# A nanobody against the regulator of nucleoside diphosphate kinase

The target was the regulator of nucleoside diphosphate kinase from Betaproteobacteria, possibly a single domain of the protein. The site combined a strand surface with neighbouring loops and helical residues.

Target sequence: MTDQDIRLITELDAARIRELGHRLPGRGESVGALAGLIDMVEQEAEIVPGAGIDPDVVTVNSTVSFRDEVTRSVHRVTVVYPHEMSVGKRRISVVSPVGRALLGSRAGGLAAVELPDGTHRMIRLLEIHYQPEAAGHFTR

Starting nanobody: DVQLQESGGGLVQAGGSLRLSCAASGSFILILVMGWWRQAPGKEREFVARIDFEGRTTLADSVKGRFTISIDSAENTLALQMNRLKPEDTAVYYCFAIALGQYWGQGTQVTVSS

In silico complex, binder last:
Amino acid sequence: MTDQDIRLITELDAARIRELGHRLPGRGESVGALAGLIDMVEQEAEIVPGAGIDPDVVTVNSTVSFRDEVTRSVHRVTVVYPHEMSVGKRRISVVSPVGRALLGSRAGGLAAVELPDGTHRMIRLLEIHYQPEAAGHFTR
Amino acid sequence: DVQLQESGGGLVQAGGSLRLSCAASGSFILILVMGWWRQAPGKEREFVARIDFEGRTTLADSVKGRFTISIDSAENTLALQMNRLKPEDTAVYYCFAIALGQYWGQGTQVTVSS
């Protein structure tokens, strides 16, 4: 399609995602989603310094709006690490279906969300309201 | 927010089958887990089955081999196929979802007669 299909991941996010893989030494049921995320980071993504990442790319702790292309509903969420997920504060884990689809995507682009039955549903990233790197928050 | 509506309950003879459905609306795309719990008269609500965002299923020991849980993402629905029903399965069955919060349906009655 376009260069918008290439995921950009910051060095810090990549390191933290890899560290999550080390903290789950067993073969628990959550390993599949995390393994897929690690594989994307290691095999598909372009890793860049946080200071050099475009402000229109979703990074961990970014707050974004996206549209479900089937229902046309719009959602505003913050993508966080699993231990930071918060009920009622619209914080979704980076290992969740939507979180995995958003990470490294660009505003205006489409992302594919893998649903529990194995089908894919398209979402459109509409806007990034807050990106830590653009705000100078390089350690969040 | 997720709104859940159950259907498919009713009266059935022992050994029979029922298929429960749960229509999900609102923030369906954000759902991480869906499932079923049930409550018989005078008893605590008990877990029946769930399916997570990777499609992995977990069923209570009392229903393994008889019940199957599935999701239809095109229809935004959760289903519980209940086979070889027993009087002990008589209960109100509740649909349940985890997304940005916990959400419950209002329940649907399943009655299994001998």
């Amino acid at each position: 399609m376009t260069d918008q299909d290439i995921r950009l991941i910051t060095e810090l996010d990549a390191a933290r995602i890899r560290e999550l893989g080390h903290r789950l030494p067993g073969r628990g049921e959550s390993v599949g989603a995390l393994a897929g995320l690690i594989d994307m980071v290691e095999q598909e993504a372009e890793i860049v310094p946080g200071a050099g990442i475009d402000p229109d790319v979703v990074t961990v702790n970014s707050t974004v709006s996206f549209r479900d292309e089937v229902t046309r509903s719009v959602h505003r969420v913050t993508v966080v690490y699993p231990h930071e997920m918060s009920v009622g504060k619209r914080r979704i884990s980076v290992v969740s279906p939507v979180g995995r689809a958003l990470l490294g995507s660009r505003a205006g682009g489409l992302a594919a969300v893998e649903l529990p039955d194995g089908t894919h549903r398209m979402i459109r990233l509409l806007e990034i309201h807050y990106q830590p790197e653009a705000a100078g928050h390089f350690t969040r | 927010d997720v709104q859940l509506q159950e259907s498919g309950g009713g009266l059935v003879q022992a050994g029979g089958s029922l298929r429960l459905s749960c229509a999900a609306s609102g923030s369906f795309i954000l759902i991480l887990v869906m499932g079923w719990w049930r409550q018989a008269p005078g008893k605590e609500r008990e877990f029946v089955a769930r399916i997570d965002f990777e499609g992995r299923t977990t069923l209570a020991d009392s229903v393994k081999g008889r019940f199957t849980i599935s999701i239809d993402s095109a229809e935004n629905t959760l289903a519980l196929q209940m086979n070889r029903l027993k009087p002990e399965d008589t209960a109100v069955y509740y649909c349940f979802a985890i997304a940005l919060g916990q959400y419950w349906g209002q329940g649907t009655q399943v009655t299994v007669s001998s």

Numbering ran sequentially along each chain, without an antibody scheme. All structures and changes in binding were computed predictions, and nothing was measured experimentally.

At the start, the binder's CDR1 placed I29 and L30 against target F66 and V98. In CDR2, F53 lay on target P97, and E54 on target G32 and A33. Framework residues met the target from L115 to R121, while L100 in CDR3 reached target G88 and R90. Each variant was made from, and compared with, the best design so far.

## The CDR2 edge

R56H was predicted to improve binding and was carried forward. The binder's arginine had only grazed target E29 and V31, whereas histidine packed against E29. Binder E54 also gained a salt bridge to target R100, and binder F53 shifted from target P97 to P116. Arginine might seem the natural partner for a glutamate, but the compact ring may have let the loop settle better.

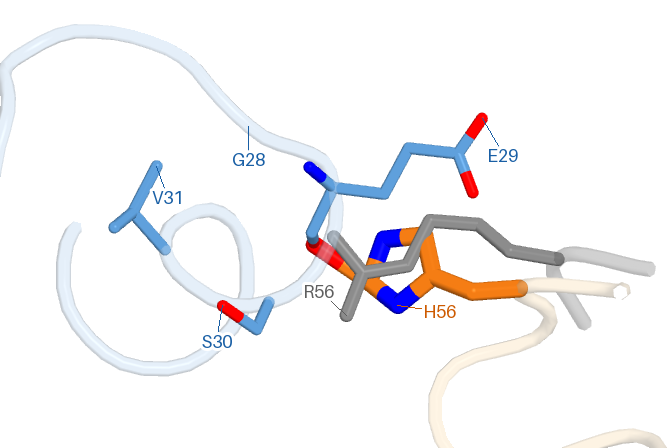
R56H beside target E29 and V31, with the old side chain in gray, the new one in orange and target residues in blue. Dashes in these pictures mark polar contacts in a single prediction; the description keeps to bonds found in a majority of the models.

F53Y+G55Q was far less likely to bind, by the model, which found no reliable placement for it. Binder F53 had rested on target P116, with G55 just brushing the same proline. An added hydroxyl or a side chain in place of glycine could have crowded this spot, but the pair did not show which.

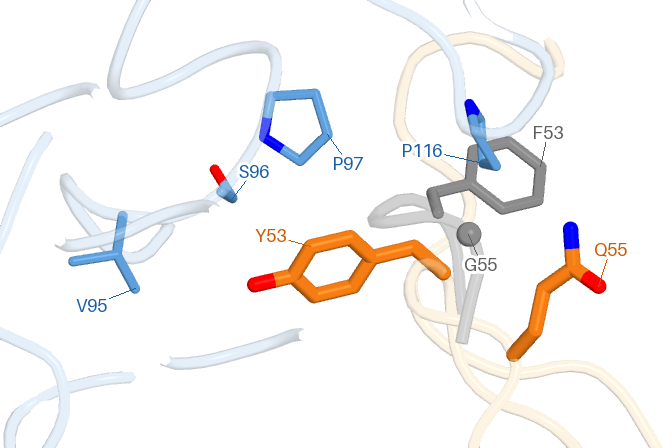
F53Y+G55Q near target S96, P97 and P116.

With F28Y+H56Q, predicted binding fell sharply and the docking became uncertain. Binder F28 had packed against target R121, and H56 against target E29. The first mutation made a ring more polar and the second removed a ring, so either contact might have suffered.

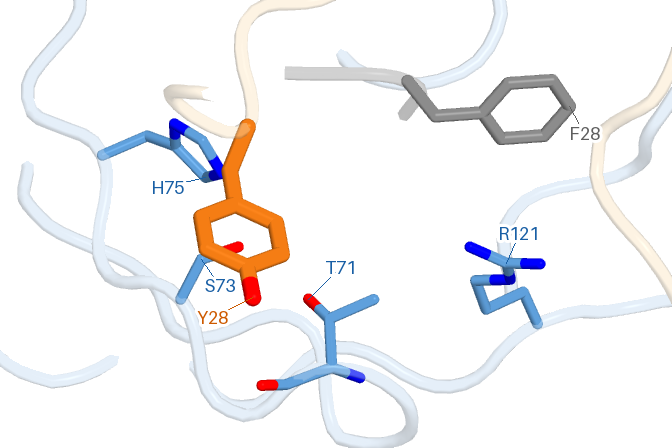
F28Y overlaid on the earlier pose, with target S73, H75 and R121.

G55P alone was predicted to impair binding severely, leaving no trustworthy pose. The binder's glycine had made only a glancing contact with target P116. Proline restricts the backbone far more than glycine does, and the loop as it then stood may not have accommodated it.

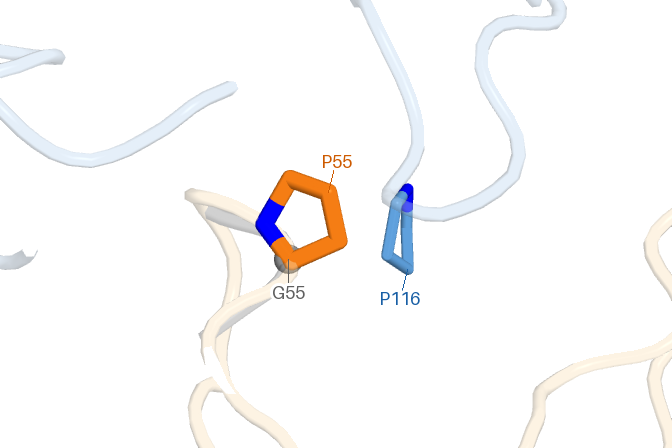
G55P superimposed on the earlier pose, next to target P116.

## CDR1 and the strand surface

I29R+L30D made binding much less likely, by the model, and no convincing complex emerged. Binder I29 had contacted target F66, V113 and R121, while L30 lay against target F66, H75, V77 and V98. Burying charges on such a largely nonpolar patch would cost them their surrounding water, a plausible reason for the loss.

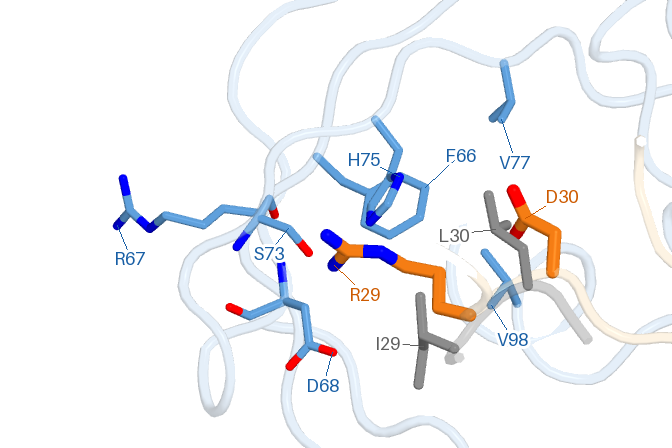
I29R+L30D placed on the earlier pose, among target F66, D68, H75, V77 and V98.

A large predicted loss also followed F28D+I29V, whose orientation on the target was unresolved. Aspartate could in principle pair with target R121, but it lacked the broad face that binder F28 had laid there. Valine meanwhile shortened the side chain reaching target F66 and V113. Either change could have thinned the packing.

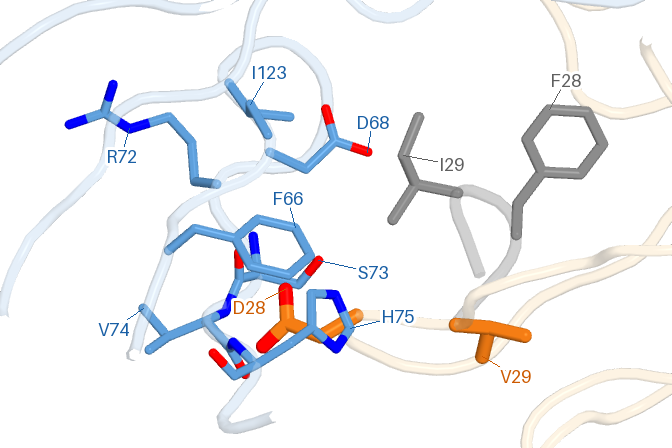
F28D+I29V overlaid on the earlier pose, near target F66, D68, H75 and I123.

I29Y+L30H was predicted to weaken binding greatly, and the model could not settle on an arrangement. Both branched aliphatic residues that had shared target F66 became rings with polar atoms. Their shape, their polarity or both may have been a poor match for the patch.

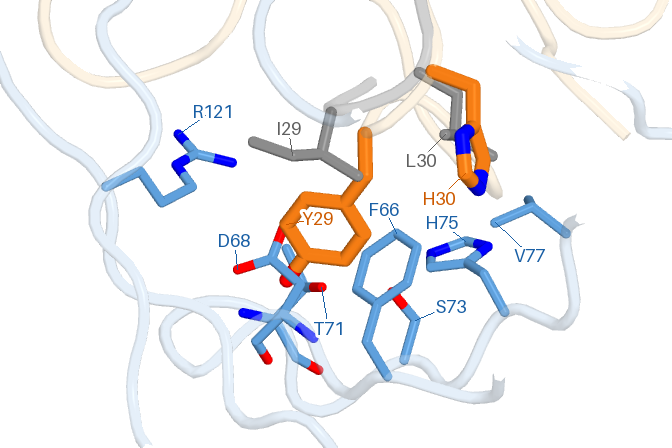
I29Y+L30H set on the earlier pose, with target F66, H75, V77 and R121.

## Flanking positions in CDR1 and CDR2

S27I+F53W was more likely to bind, by the model, and became the best design so far. Binder I27 only skimmed target H75, as serine had. Tryptophan at 53 packed on target P97, where phenylalanine had been on P116. Binder G26 also gained a backbone hydrogen bond to target H75, and binder I29 reached target D68. A broad aromatic ring suits proline's nonpolar surface, but neither mutation was tested alone.

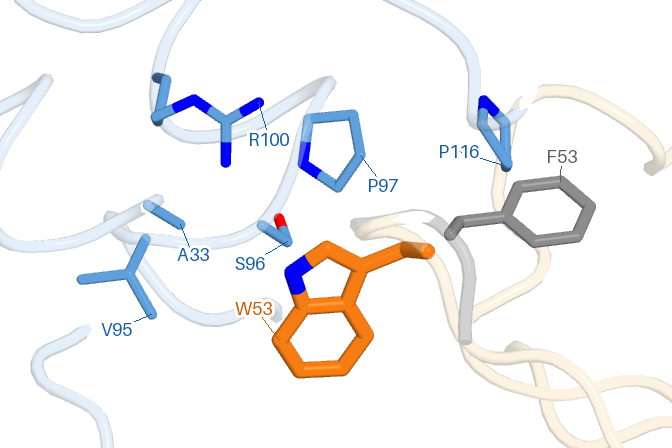
F53W among target A33, S96, P97 and P116.

G26D+G55P was predicted to improve binding further, and both mutations were kept. Binder G26 had made backbone hydrogen bonds to target S73 and H75; aspartate retained the one to H75 and packed against S73. Binder P55 now sat against target P116, and binder L100 gained contact with target V77.

The same proline had been strongly unfavorable earlier. Its effect may have depended on D26, or on the I27 and W53 introduced in between, which showed why a mutation had to be judged in its sequence context.

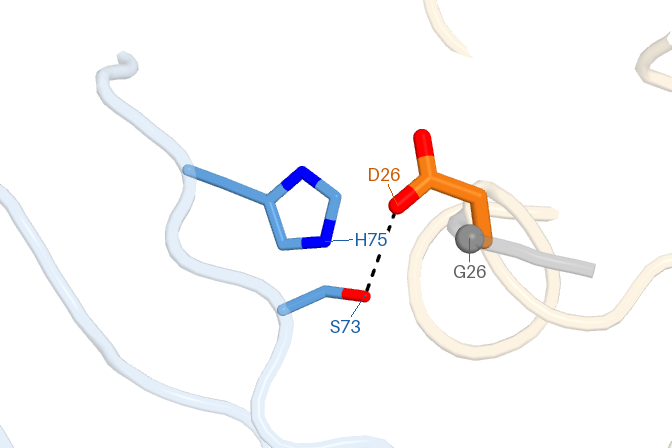
G26D beside target S73 and H75.

P55V made binding less likely, by the model. Valine held no consistent contact with the target, where proline had packed on target P116. Binder L30 gained target V98, and binder D72 was no longer close to the like charge of target D117, yet these changes did not compensate. In this background, proline's ring shape or backbone constraint seemed to matter beyond hydrophobicity.

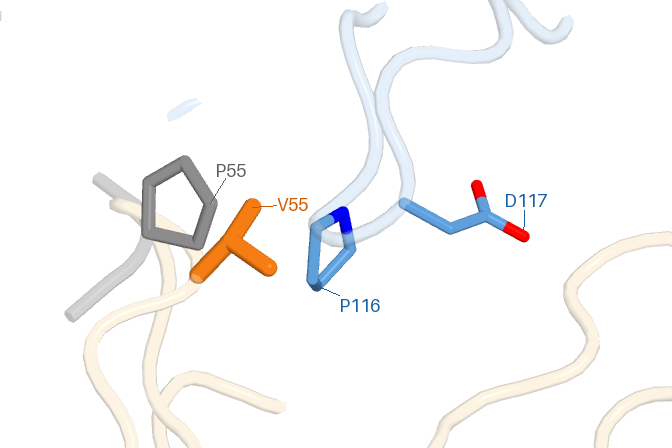
P55V near target P116 and D117.

For I29F+W53Y, the model predicted much poorer binding and offered no dependable pose. Binder I29 had fitted among target F66, D68, V113, R121 and I123, and W53 now spanned target P97 and P116. Phenylalanine may have been too bulky for the first site, or tyrosine a poorer cover for the second.

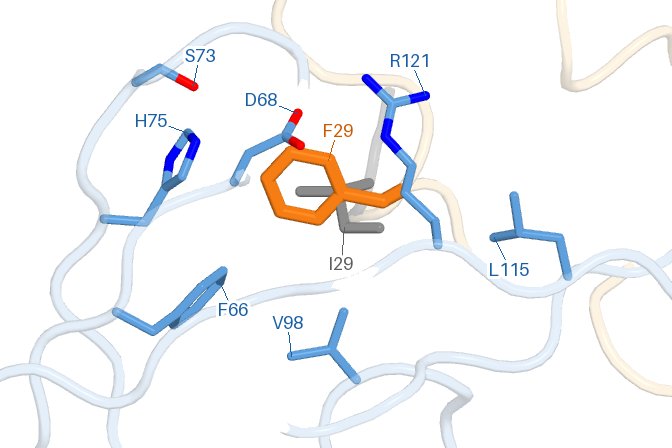
I29F among target F66, D68, V98, L115 and R121.

## CDR1 and CDR3 around target H75 and V77

F28Y+L100P was predicted to impair binding heavily, with the binder's position left in doubt. Binder F28 had lain against target R121, and L100 against target V77 and R90. Proline would shorten that reach and constrain CDR3. Both variants containing F28Y had fared badly, but each carried another mutation, so the tyrosine's own effect remained unknown.

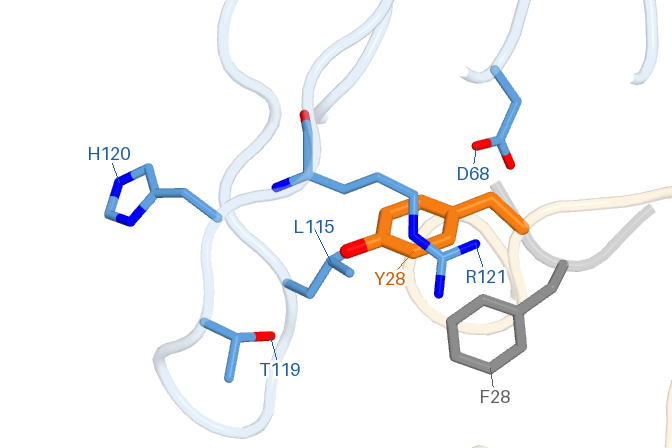
F28Y superimposed on the earlier pose, near target L115, T119 and R121.

L30N+P55M was also far less likely to bind, by the model, and gave no credible docking. Asparagine put a polar amide where binder L30 had met target F66 and H75. Methionine replaced the rigid ring on target P116 with a flexible chain. Both were plausible sources of the loss.

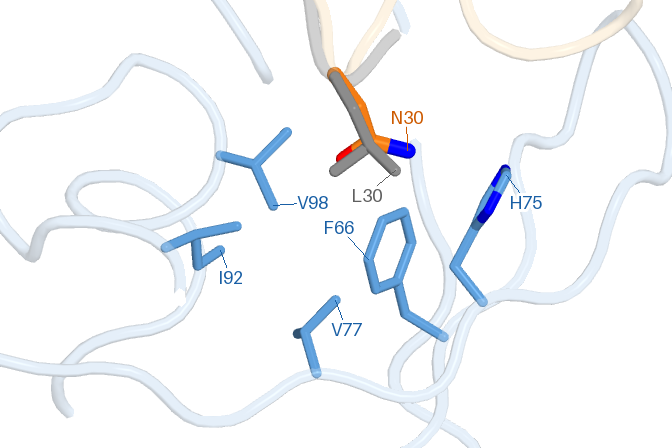
L30N overlaid on the earlier pose, among target F66, H75, V77 and V98.

L30S by itself produced a steep drop in predicted binding, and the model could no longer place the binder with confidence. Serine was presumably too small and polar to replace leucine against target F66 and H75. This variant isolated position 30, and it agreed with the paired variants carrying aspartate, histidine or asparagine there.

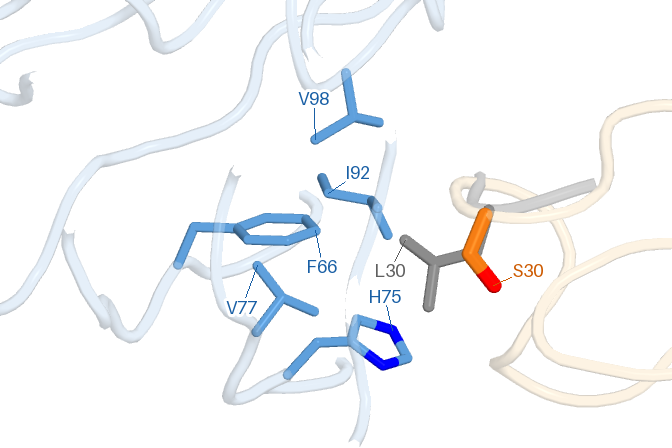
L30S placed on the earlier pose, with target F66, H75, V77, I92 and V98.

L100E was predicted to impair binding markedly. The binder's glutamate still packed on target R90 but lost leucine's contact with target V77, and no salt bridge appeared. A nearby arginine was thus not enough to justify an acid. The position probably needed a nonpolar side chain that could meet both the valine and the arginine's hydrocarbon stem.

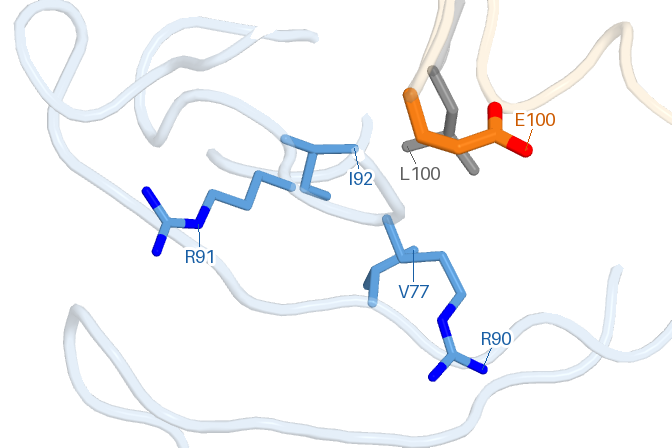
L100E beside target V77, R90 and I92.

## The surface around target P97 and V87

W53D+E54D left the binder much less likely to bind, by the model. Binder D53 kept contact with target P97 but not P116. Binder D54 packed on target S30, whereas glutamate had lightly touched target G32 and A33. Binder L100 also lost target V77, although binder D72 was no longer near target D117. Losing the large aromatic surface was a reasonable explanation, but the pairing left it unproven.

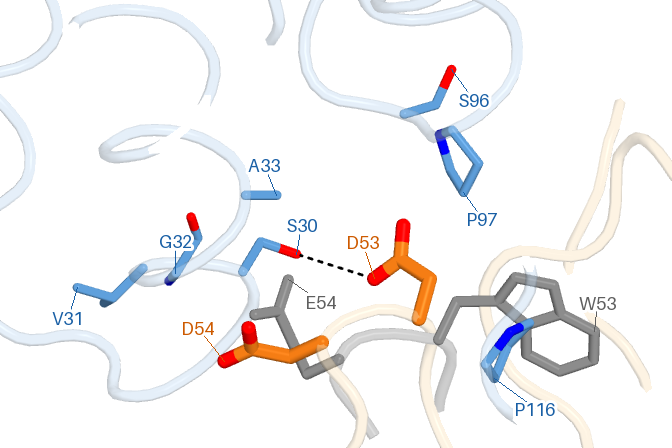
W53D+E54D near target S30, G32, A33, P97 and P116.

L32P brought a large predicted decline in binding. The binder's leucine had been at the fringe of target M85, S96 and P97, while proline packed on M85 and V87. Binder I29 and L30 gained target V98, and binder E54 gained target A33. However, binder F28 lost target R121, and I29 lost target V113 and I123. Proline may have reshaped CDR1, trading valuable packing for less useful contacts.

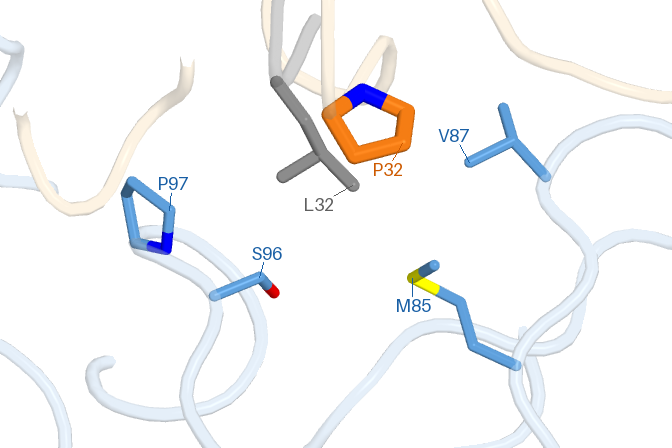
L32P among target M85, V87, S96 and P97.

L100M+G101S left predicted binding essentially unchanged and was not carried forward. Methionine preserved leucine's contacts with target V77 and R90 and extended to target I92. Serine at 101 made no persistent contact, where glycine had grazed target V87. The result fitted a preference for a long nonpolar residue at 100, though opposing effects could have cancelled.

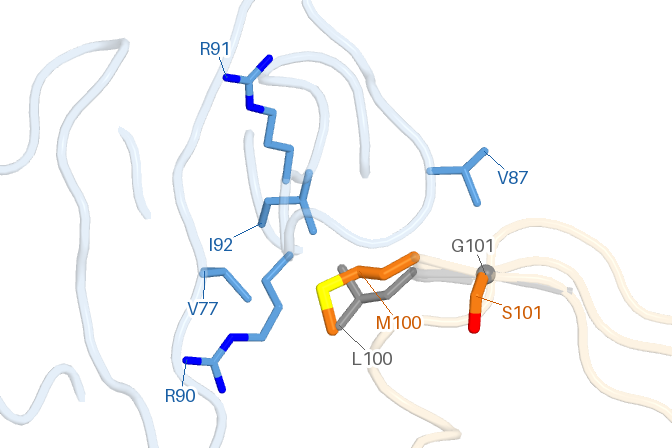
L100M+G101S near target V77, V87, R90 and I92.

## The interface as a whole

The best design overall carried G26D+S27I+F53W+G55P+R56H. It was far more likely to bind than the starting nanobody, by the model, although its predicted interface was only moderately confident.

Final nanobody: DVQLQESGGGLVQAGGSLRLSCAASDIFILILVMGWWRQAPGKEREFVARIDWEPHTTLADSVKGRFTISIDSAENTLALQMNRLKPEDTAVYYCFAIALGQYWGQGTQVTVSS

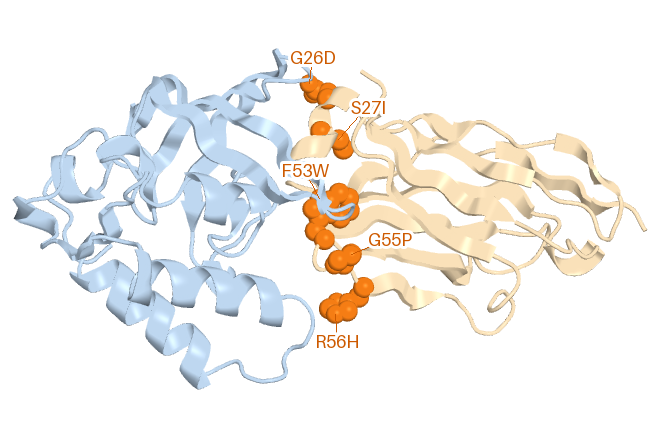
The final complex, with the target in pale blue, the binder in pale orange and side chains that differ from the start as orange spheres.

The predictions favored nonpolar packing on the target's strands: binder L30 on F66 and H75, and leucine or perhaps methionine at binder 100 on V77 and R90. Binder I29 beside target F66, V113 and I123, and binder F28 on target R121, also carried the interface, though neither was mutated alone.

Over target P97 and P116, the favored combination was a broad aromatic at binder 53 with proline at 55, the latter only alongside D26, I27 and W53. Histidine was preferred to arginine at 56. Hydrogen bonds completed the interface, from the binder's D26 backbone to target H75, and from unmutated framework S73 and N76 to the target's D117 and R121 region.

The predictions argued against polar or charged residues at binder 30, glutamate at 100, proline at 32 and valine in place of P55. They favored preserving the nonpolar packing of CDR1 and CDR3 over exchanging it for a possible charge pair or for new contacts at the edge.